The target is a bacterial 3-oxoacyl-[acyl-carrier protein] reductase.

Target sequence: MVNNAGLNLDQLLPLTNDEDIDRILNLNIGSVIKLTRNVSRVMLKQNSGSIVNISSIIGSRGFKGTSVYSASKAALDGLTRSLARELGSKGIRVNSLAPGFVDTDMTKNMPEKQKSQIIRRTPMGRLGETDDMTGLVRFLLSPESSFMTGQTIAIDGGLTC

Starting minibinder sequence: MSEELDEYLVFMATFENPDGSYTVYLQVEFADGTKEIYIKRFKDREEMERRVEAFAAGMFKATTREELLKATEDFAS

Modelled complex:
């Protein structure tokens, strides 16, 4: 299973209304829990399966303007760990892929000073690209990663190491 | 006119079938509650892996709902 939700960097918590809070939590974690519950029932009948949650380094390191998003992404990593322990004996793997800052339309509106600071703090000296992540999605969903479960793997150019 | 992409969920699960083929369950869900569900079977692991990687590339690159749905259509075709 792959779960992807966009990064939101522009909502301070006191300015966030109930509807937006509920929307973010329901989509990013509520729907994932329900879908994972239903799919895991099928996987258990076959004693096989792989689930990949798309989280974010924001879930393990805080950034201004991302509190509800950060909470939802941290929850995915908690779900990953707990489900890996529940399902591992049945041959079902659960892992999280945690992207760093990716050069997308979502980061294009970030102030240039802030973007430059992120790049300077990144050992690899650049923002991520979408192609940086696709191989790990494939790998984690593939039998090639058969002994990996319960892991949260950052793809952030070393930003949060 | 393409609609700017809001928050969305992509759910993908893979299953190995008894005959060695693979089934992939793909669900895309948007913040407004709209969702699309696709189930596709692949004869072997390498084909499944290539199609998953191609979908992930389209998903991460998508900037509009139309582009995201195109990636799902390409995956399902």
């Amino acid at each position: 299973m792959v779960n992807n939700a966009g990064l939101n960097l522009d909502q301070l918590l006191p300015l966030t209304n109930d509807e937006d809070i509920d929307r973010i939590l329901n989509l990013n974690i509520g729907s994932v829990i329900k879908l994972t519950r239903n799919v895991s029932r099928v996987m258990l009948k076959q004693n096989s399966g792989s689930i990949v949650n798309i989280s974010s380094i924001i879930g393990s390191r805080g950034f201004k303007g991302t509190s509800v998003y950060s909470a939802s992404k941290a929850a995915l990593d908690g779900l990953t760990r707990s489900l890996a322990r529940e399902l591992g004996s049945k041959g079902i793997r659960v892992n999280s892929l945690a992207p760093g800052f990716v050069d997308t339309d979502m980061t294009k509106n970030m102030p240039e000073k802030q973007k430059s600071q992120i790049i300077r703090r990144t050992p690899m000296g650049r923002l991520g690209e979408t192609d940086d992540m696709t191989g790990l999605v494939r790998f984690l969903l593939s039998p090639e990663s058969s002994f990996m479960t319960g892991q949260t793997i950052a793809i952030d150019g070393g930003l949060t190491c | 006119m393409s609609e700017e992409l809001d928050e969305y969920l992509v759910f993908m699960a893979t299953f190995e079938n008894p005959d060695g083929s693979y089934t992939v369950y793909l669900q895309v869900e948007f913040a407004d509650g709209t969702k699309e569900i696709y189930i596709k079977r692949f004869k072997d692991r390498e084909e499944m892996e290539r199609r998953v990687e191609a979908f992930a590339a389209g998903m991460f690159k998508a900037t509009t709902r139309e582009e995201l749905l195109k990636a799902t259509e390409d995956f399902a075709s």

All structures here were predicted, and every statement about binding comes from scoring those modelled interfaces rather than from a measurement.

## Round 1: E7D+F11W+E16D

In the starting binder, E7 formed a salt bridge with target R23, F11 on the first strand lay against target L35, T36 and V39, and E16 grazed target Q46 and S48. Changing all three brought a large predicted loss, so the starting sequence remained the working design.

D7 kept the salt bridge. W11 gave up target T36 but reached M1 and made a backbone hydrogen bond with V2. Tryptophan may have been too bulky here, though either shortened acid could also have contributed.

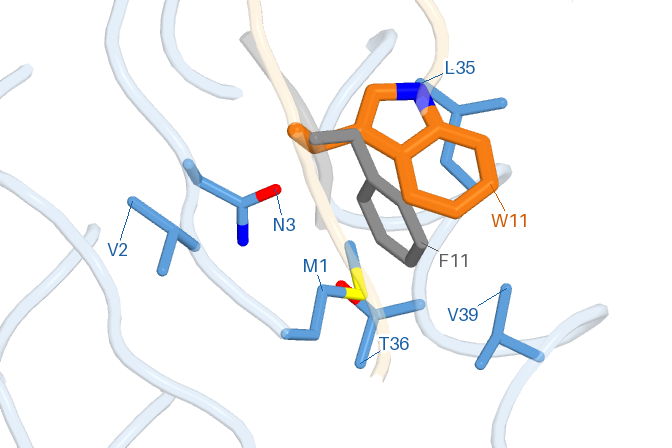
F11W, with the old side chain in gray, the new one in orange, and target residues including L35, T36 and V39 in blue. Dashes in these pictures mark polar contacts in a single prediction; only those that persist from model to model count as bonds in the text.

## Round 2: A13M+Q27L+M59L

Binder A13 only brushed target V39, M43 and S50, while Q27 on the second strand rested on target L35. Binder M59 had no consistent partner. The variant scored far below the working design.

M13 pressed against target V39, M43 and I51, and binder L27 still met target L35. The added hydrophobic contact does not explain the loss, although methionine might have crowded a space suited to alanine.

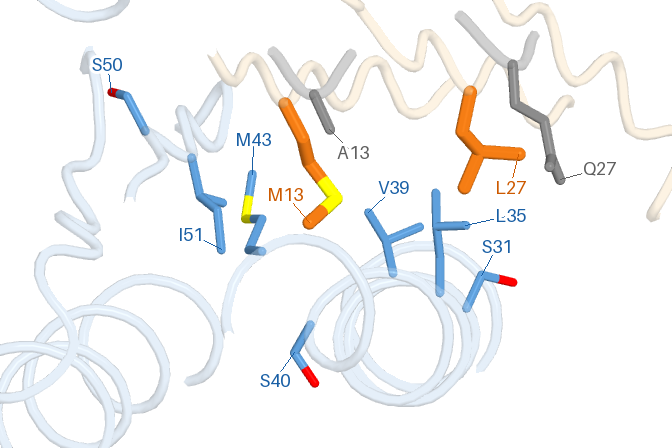
A13M+Q27L beside target L35, V39, M43 and I51.

## Round 3: E7N+Y22F+F60I

F60, on the binder's helix, sat against target T130, M133 and V137. Binder E7 paired with target R23, and Y22 skimmed target P143. The resulting design was expected to be a much weaker binder.

It could not be placed reliably on the target, leaving no new contacts to read. Losing both a charge pair and a broad aromatic surface was a plausible cause.

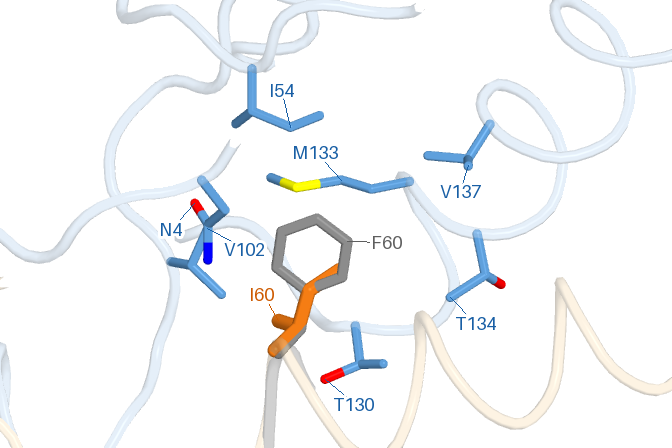
F60I with target T130, M133, T134 and V137.

## Round 4: T14N+E16N+E49Q

Binder T14 leaned on target L141, and E16 lay at the edge of target Q46 and S48. Binder E49 touched target R138 and hydrogen-bonded to S142. Turning all three into amides was predicted to destabilize the complex.

N14 made hydrogen bonds to the backbone of target S50 and L141, and Q49 bonded to target R138. These may not have repaid the lost packing on target L141 and S142, or binder F60's separation from target V137.

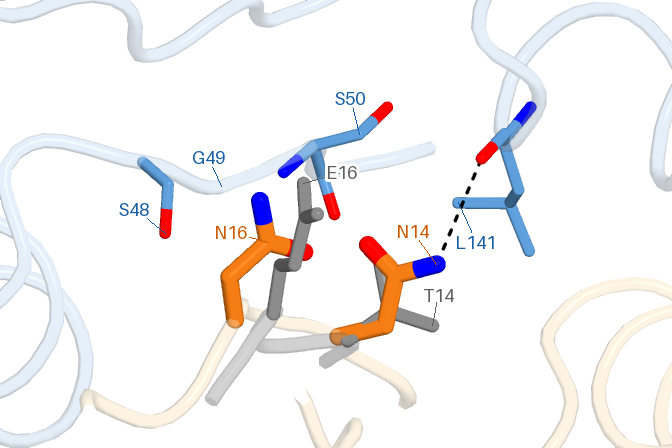
T14N+E16N near target S48, G49, S50 and L141.

## Round 5: F15L+A56L+A57M

Binder F15 covered target V42 and M43. On the binder's helix, A56 nestled against target T134 and V137, with A57 just within reach of T134. The predicted loss was large.

No dependable bound arrangement emerged. Alanine lets a helix approach a surface closely, so two longer side chains may have held it away, but their effect could not be separated from that of F15L.

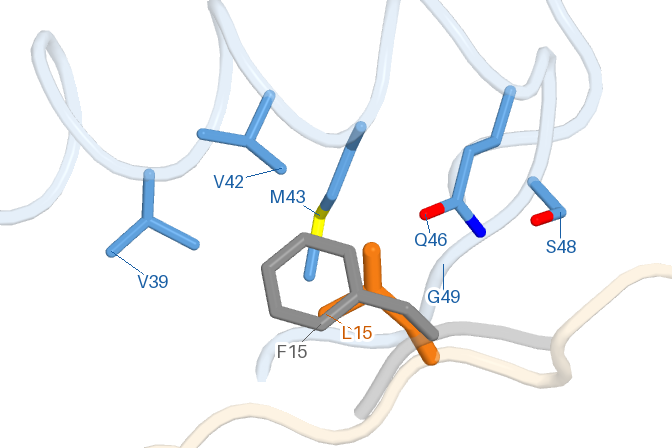
F15L beside target V42, M43 and Q46.

## Round 6: D6N+E7K+N17H

This round reversed the charge of binder E7, the partner of target R23. Binder D6 had no lasting contact, and N17 lightly touched target Q46. Together the changes scored far below the working design.

K7 lay along target I24 and L27, with its positive charge close to R23, making repulsion a likely contributor. Binder A31 also lost contact with R23, and F15 with target M43.

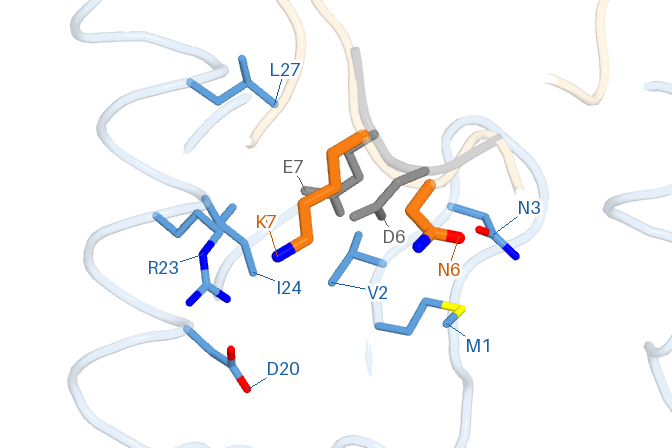
E7K+D6N near target N3, R23, I24 and L27.

## Round 7: A13H

Binder A13, in faint contact with target V39, M43 and S50, was changed alone. Histidine there was predicted to destabilize the complex severely.

The variant had no trustworthy placement. Taken with the methionine in round 2, this suggested that the position had little room for anything large. A residue with few contacts can still matter because it is small.

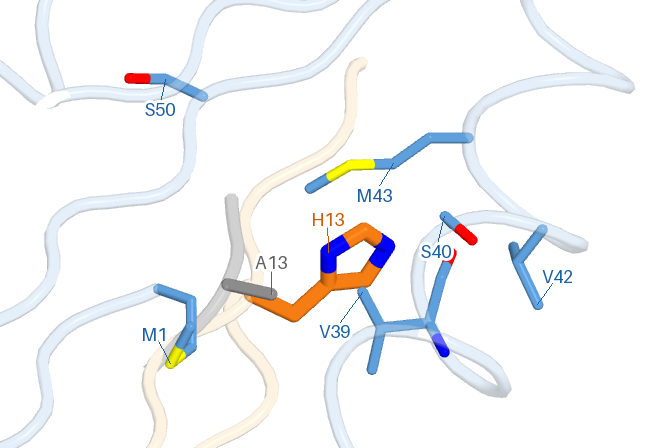
A13H laid onto the earlier design's pose, with target V39, M43 and S50.

## Round 8: V10E+V52F+A56G

On the binder's helix, V52 met target L141, and A56 met target T134 and V137. Binder V10 made no regular contact with the target. This combination was expected to be a far weaker binder.

Its position on the target was uncertain, so any explanation is tentative. Phenylalanine could have crowded L141, glycine could have loosened the helix, or glutamate could have put a charge in nonpolar surroundings.

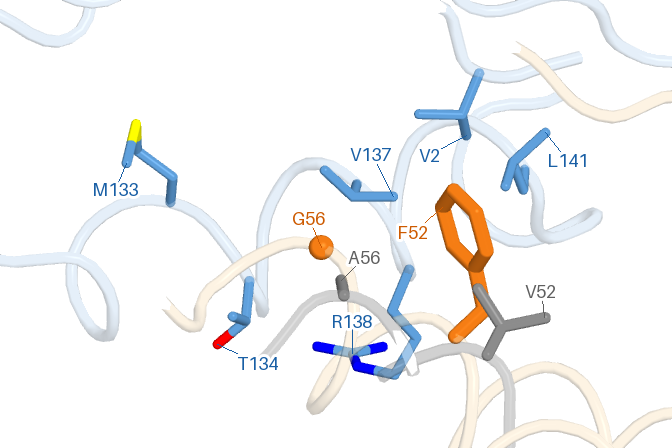
V52F+A56G overlaid on the earlier design's pose, with target T134, V137, R138 and L141.

## Round 9: F11H+Y22H+V52I

Binder F11 spanned target L35, T36 and V39, Y22 grazed target P143, and binder V52 rested on target L141. Replacing them produced a large predicted loss.

H11 held on to L35 and V39 but not T36, H22 had no stable contact, and I52 stayed on L141. A smaller, more polar ring probably suited the hydrophobic patch less well, although the round did not isolate that change.

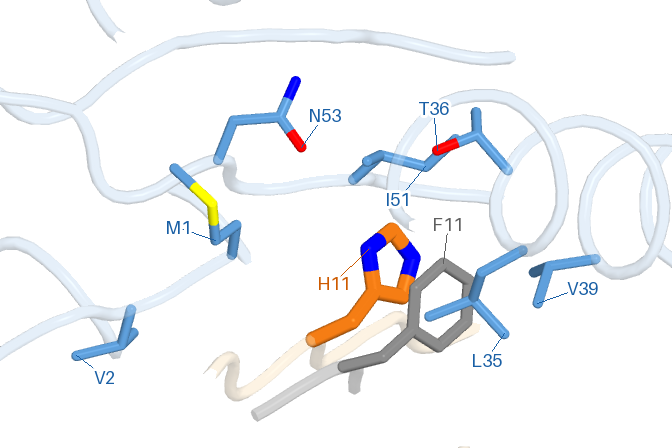
F11H against target L35, T36, V39 and I51.

## Round 10: F11V

Here the only change was to binder F11, the ring lying across target L35, T36 and V39. The valine variant scored below the working design.

V11 reached only L35. Binder D6 gained a salt bridge with target R23 and a backbone hydrogen bond to N3, but these evidently did not compensate. Tryptophan, histidine and valine had each lost T36, suggesting that phenylalanine's shape mattered along with its hydrophobicity.

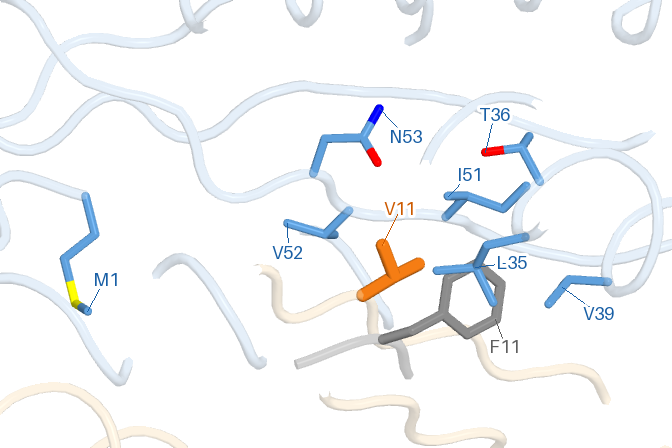
F11V facing target L35, T36 and V39.

## Round 11: E16D+A31Q+R45Y

Binder A31 sat in a loop against target R23, R45 touched target P143, and E16 brushed target Q46 and S48. The three changes were predicted to destabilize the complex greatly.

Q31 extended to target L27, and Y45 covered target S142 and P143. Meanwhile, binder E7 lost its salt bridge and E49 lost its hold on S142. Tyrosine may have displaced a useful polar interaction, though no single change could be blamed.

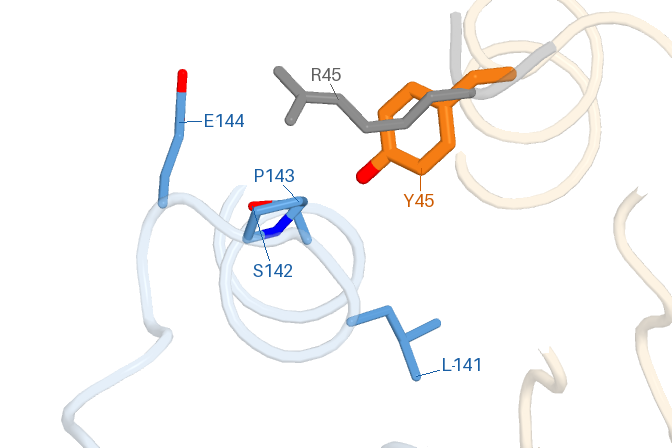
R45Y beside target L141, S142, P143 and E144.

## Round 12: M12Y+Q27E+E29R

Binder M12 contacted target L141, and Q27 contacted target L35. Binder E29 lay on target L27 and hydrogen-bonded to S31. The new sequence was expected to be a weaker binder.

Y12 added contacts with target I54 and V137, while binder F60 lost V137. R29 stayed near S31 without the hydrogen bond, and E27 placed a charge against nonpolar L35. Any of these costs might have outweighed the tyrosine's extra packing.

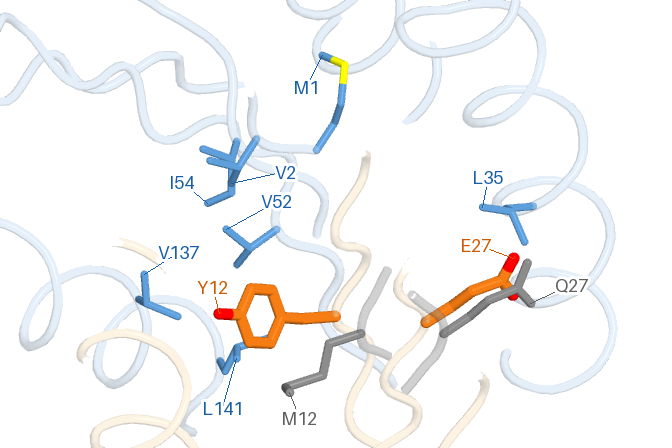
M12Y+Q27E with target L35, I54, V137 and L141.

## Round 13: A31G+A56D+F60Y

Between them, binder A56 and F60 covered target T130, M133, T134 and V137, while A31 touched target R23. The changes led to a steep predicted loss.

The modelling found no convincing pose. Adding a charge and a hydroxyl to a largely nonpolar helix face may have made it costly to bury. Leucine, glycine and aspartate at binder position 56 had now all accompanied large losses, though always alongside other changes.

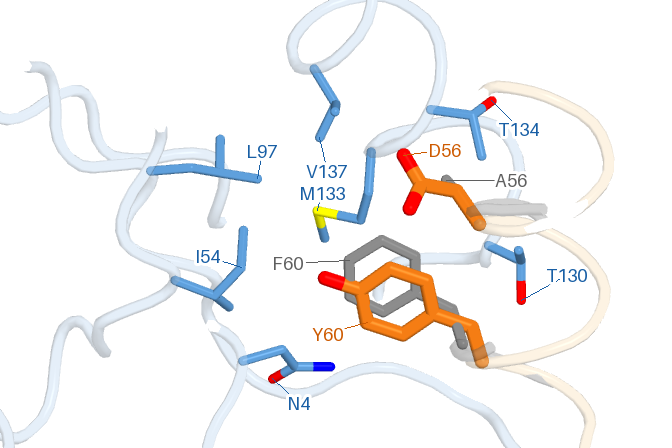
F60Y+A56D near target T130, M133, T134 and V137.

## Round 14: A31Q

Binder A31, next to target R23, became glutamine again, this time alone. The variant scored about level with the working design, which remained the starting sequence.

Q31 hydrogen-bonded to R23 while binder E7 lost its salt bridge, so one polar interaction may simply have replaced another. The result also pointed to E16D, R45Y or the combination as the source of the loss in round 11.

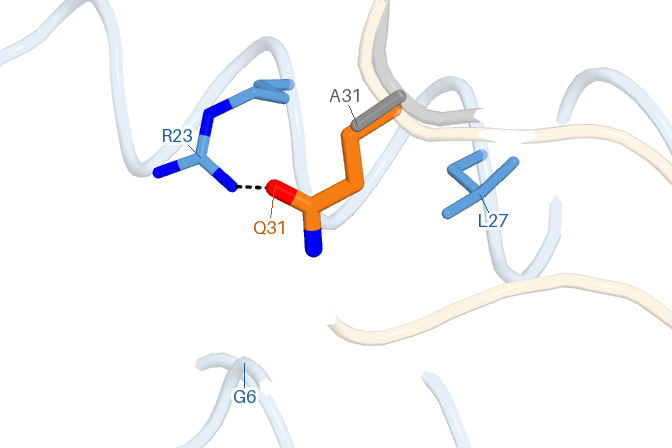
A31Q beside target G6, R23 and L27.

## Round 15: Y8E

Y8, at the start of the binder's first strand, rested against target N4. Swapping it for glutamate gave a predicted gain, and this variant became the working design.

E8 made only glancing contact with target M1, V2 and L27, but nearby binder D6 formed a salt bridge with target R23. The benefit may have been indirect, with removal of the ring letting the neighbouring loop settle differently.

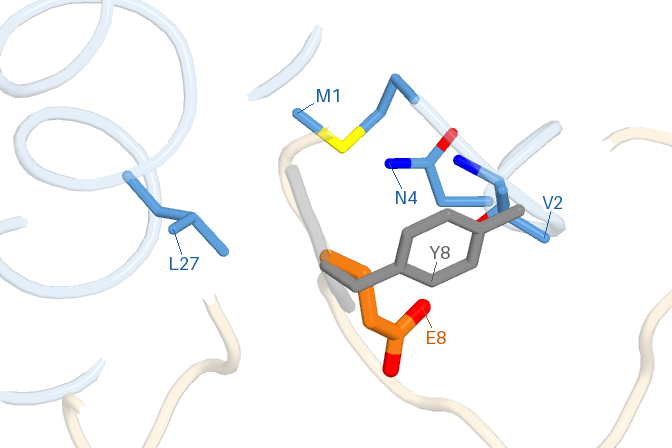
Y8E with target M1, V2, N4 and L27.

## Round 16: D6T+L9N+F15V

With Y8E in place, binder D6 paired with target R23, L9 touched target M1, L27, S31, V32 and L35, and F15 lay over target V42, M43 and Q46. Changing all three was predicted to stabilize the complex, and they were carried forward.

Each new side chain touched less. T6 skimmed target G6 and L7, N9 kept only L27, and V15 kept M43 and Q46. However, binder M12 gained a backbone hydrogen bond with target V52, and the binder's own V52 gained packing on target L141. Better strand pairing may explain the gain, which cannot be assigned to any one change.

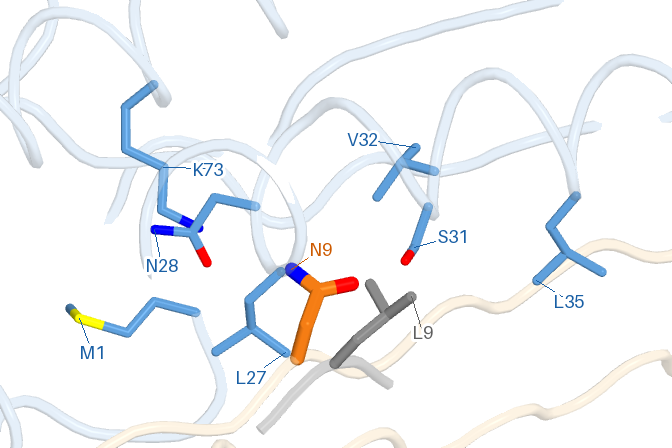
L9N among target M1, L27, S31, V32 and L35.

## Round 17: E7Q

In the new working design, binder E7 both lay against target R23 and formed a salt bridge with it. With glutamine, similar in size but neutral, the design was expected to be a weaker binder, and the change was dropped.

Q7 left R23 for target I24. The charge pair probably mattered here because nothing replaced it, whereas in round 14 binder Q31 had supplied a hydrogen bond.

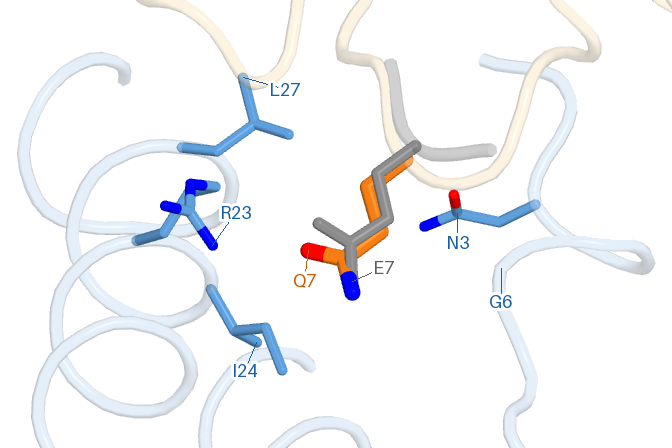
E7Q near target R23, I24 and L27.

## What the target wants from a binder

The best design came from round 16 and carried D6T+Y8E+L9N+F15V. It scored far above the starting sequence, and its interface was predicted with confidence.

Final sequence: MSEELTEENVFMATVENPDGSYTVYLQVEFADGTKEIYIKRFKDREEMERRVEAFAAGMFKATTREELLKATEDFAS

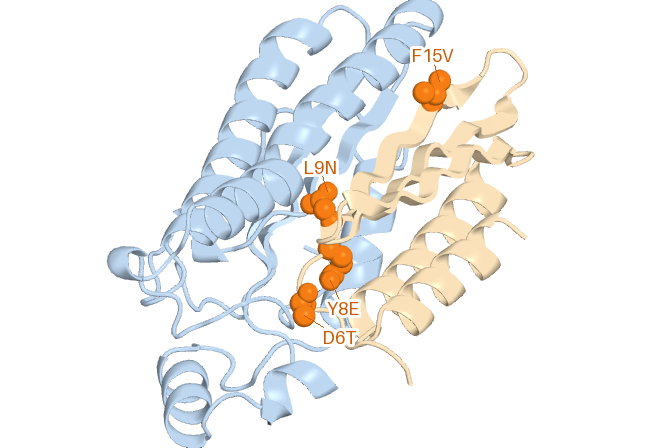
The whole final complex, with the target in pale blue, the binder in pale orange and the side chains that differ from the start as orange spheres.

The predictions favor a first strand that pairs with the target's backbone, joining binder M12 to target V52 and T14 to target S50. Along that strand, they favor phenylalanine at 11, covering target L35, T36, V39 and I51, and a small alanine at 13. Large hydrophobic residues were not needed everywhere: glutamate was preferred to tyrosine at 8, and N9 and V15 did well together with T6.

On the binder's helix, the favored face is nonpolar, with V52 against target L141, a compact A56 against target T134 and V137, and F60 across target T130, M133 and V137. That evidence is less direct, since these positions were only changed in combinations.

Around this core, the best model keeps acidic binder residues: E7 for target R23, E29 for target S31, E49 for target S142 and the untested E53 for target R138. The predictions argue against putting a positive charge beside R23 or leaving it without a polar partner, against adding bulk at binder position 13 and, more tentatively, against bulk or charge at 56.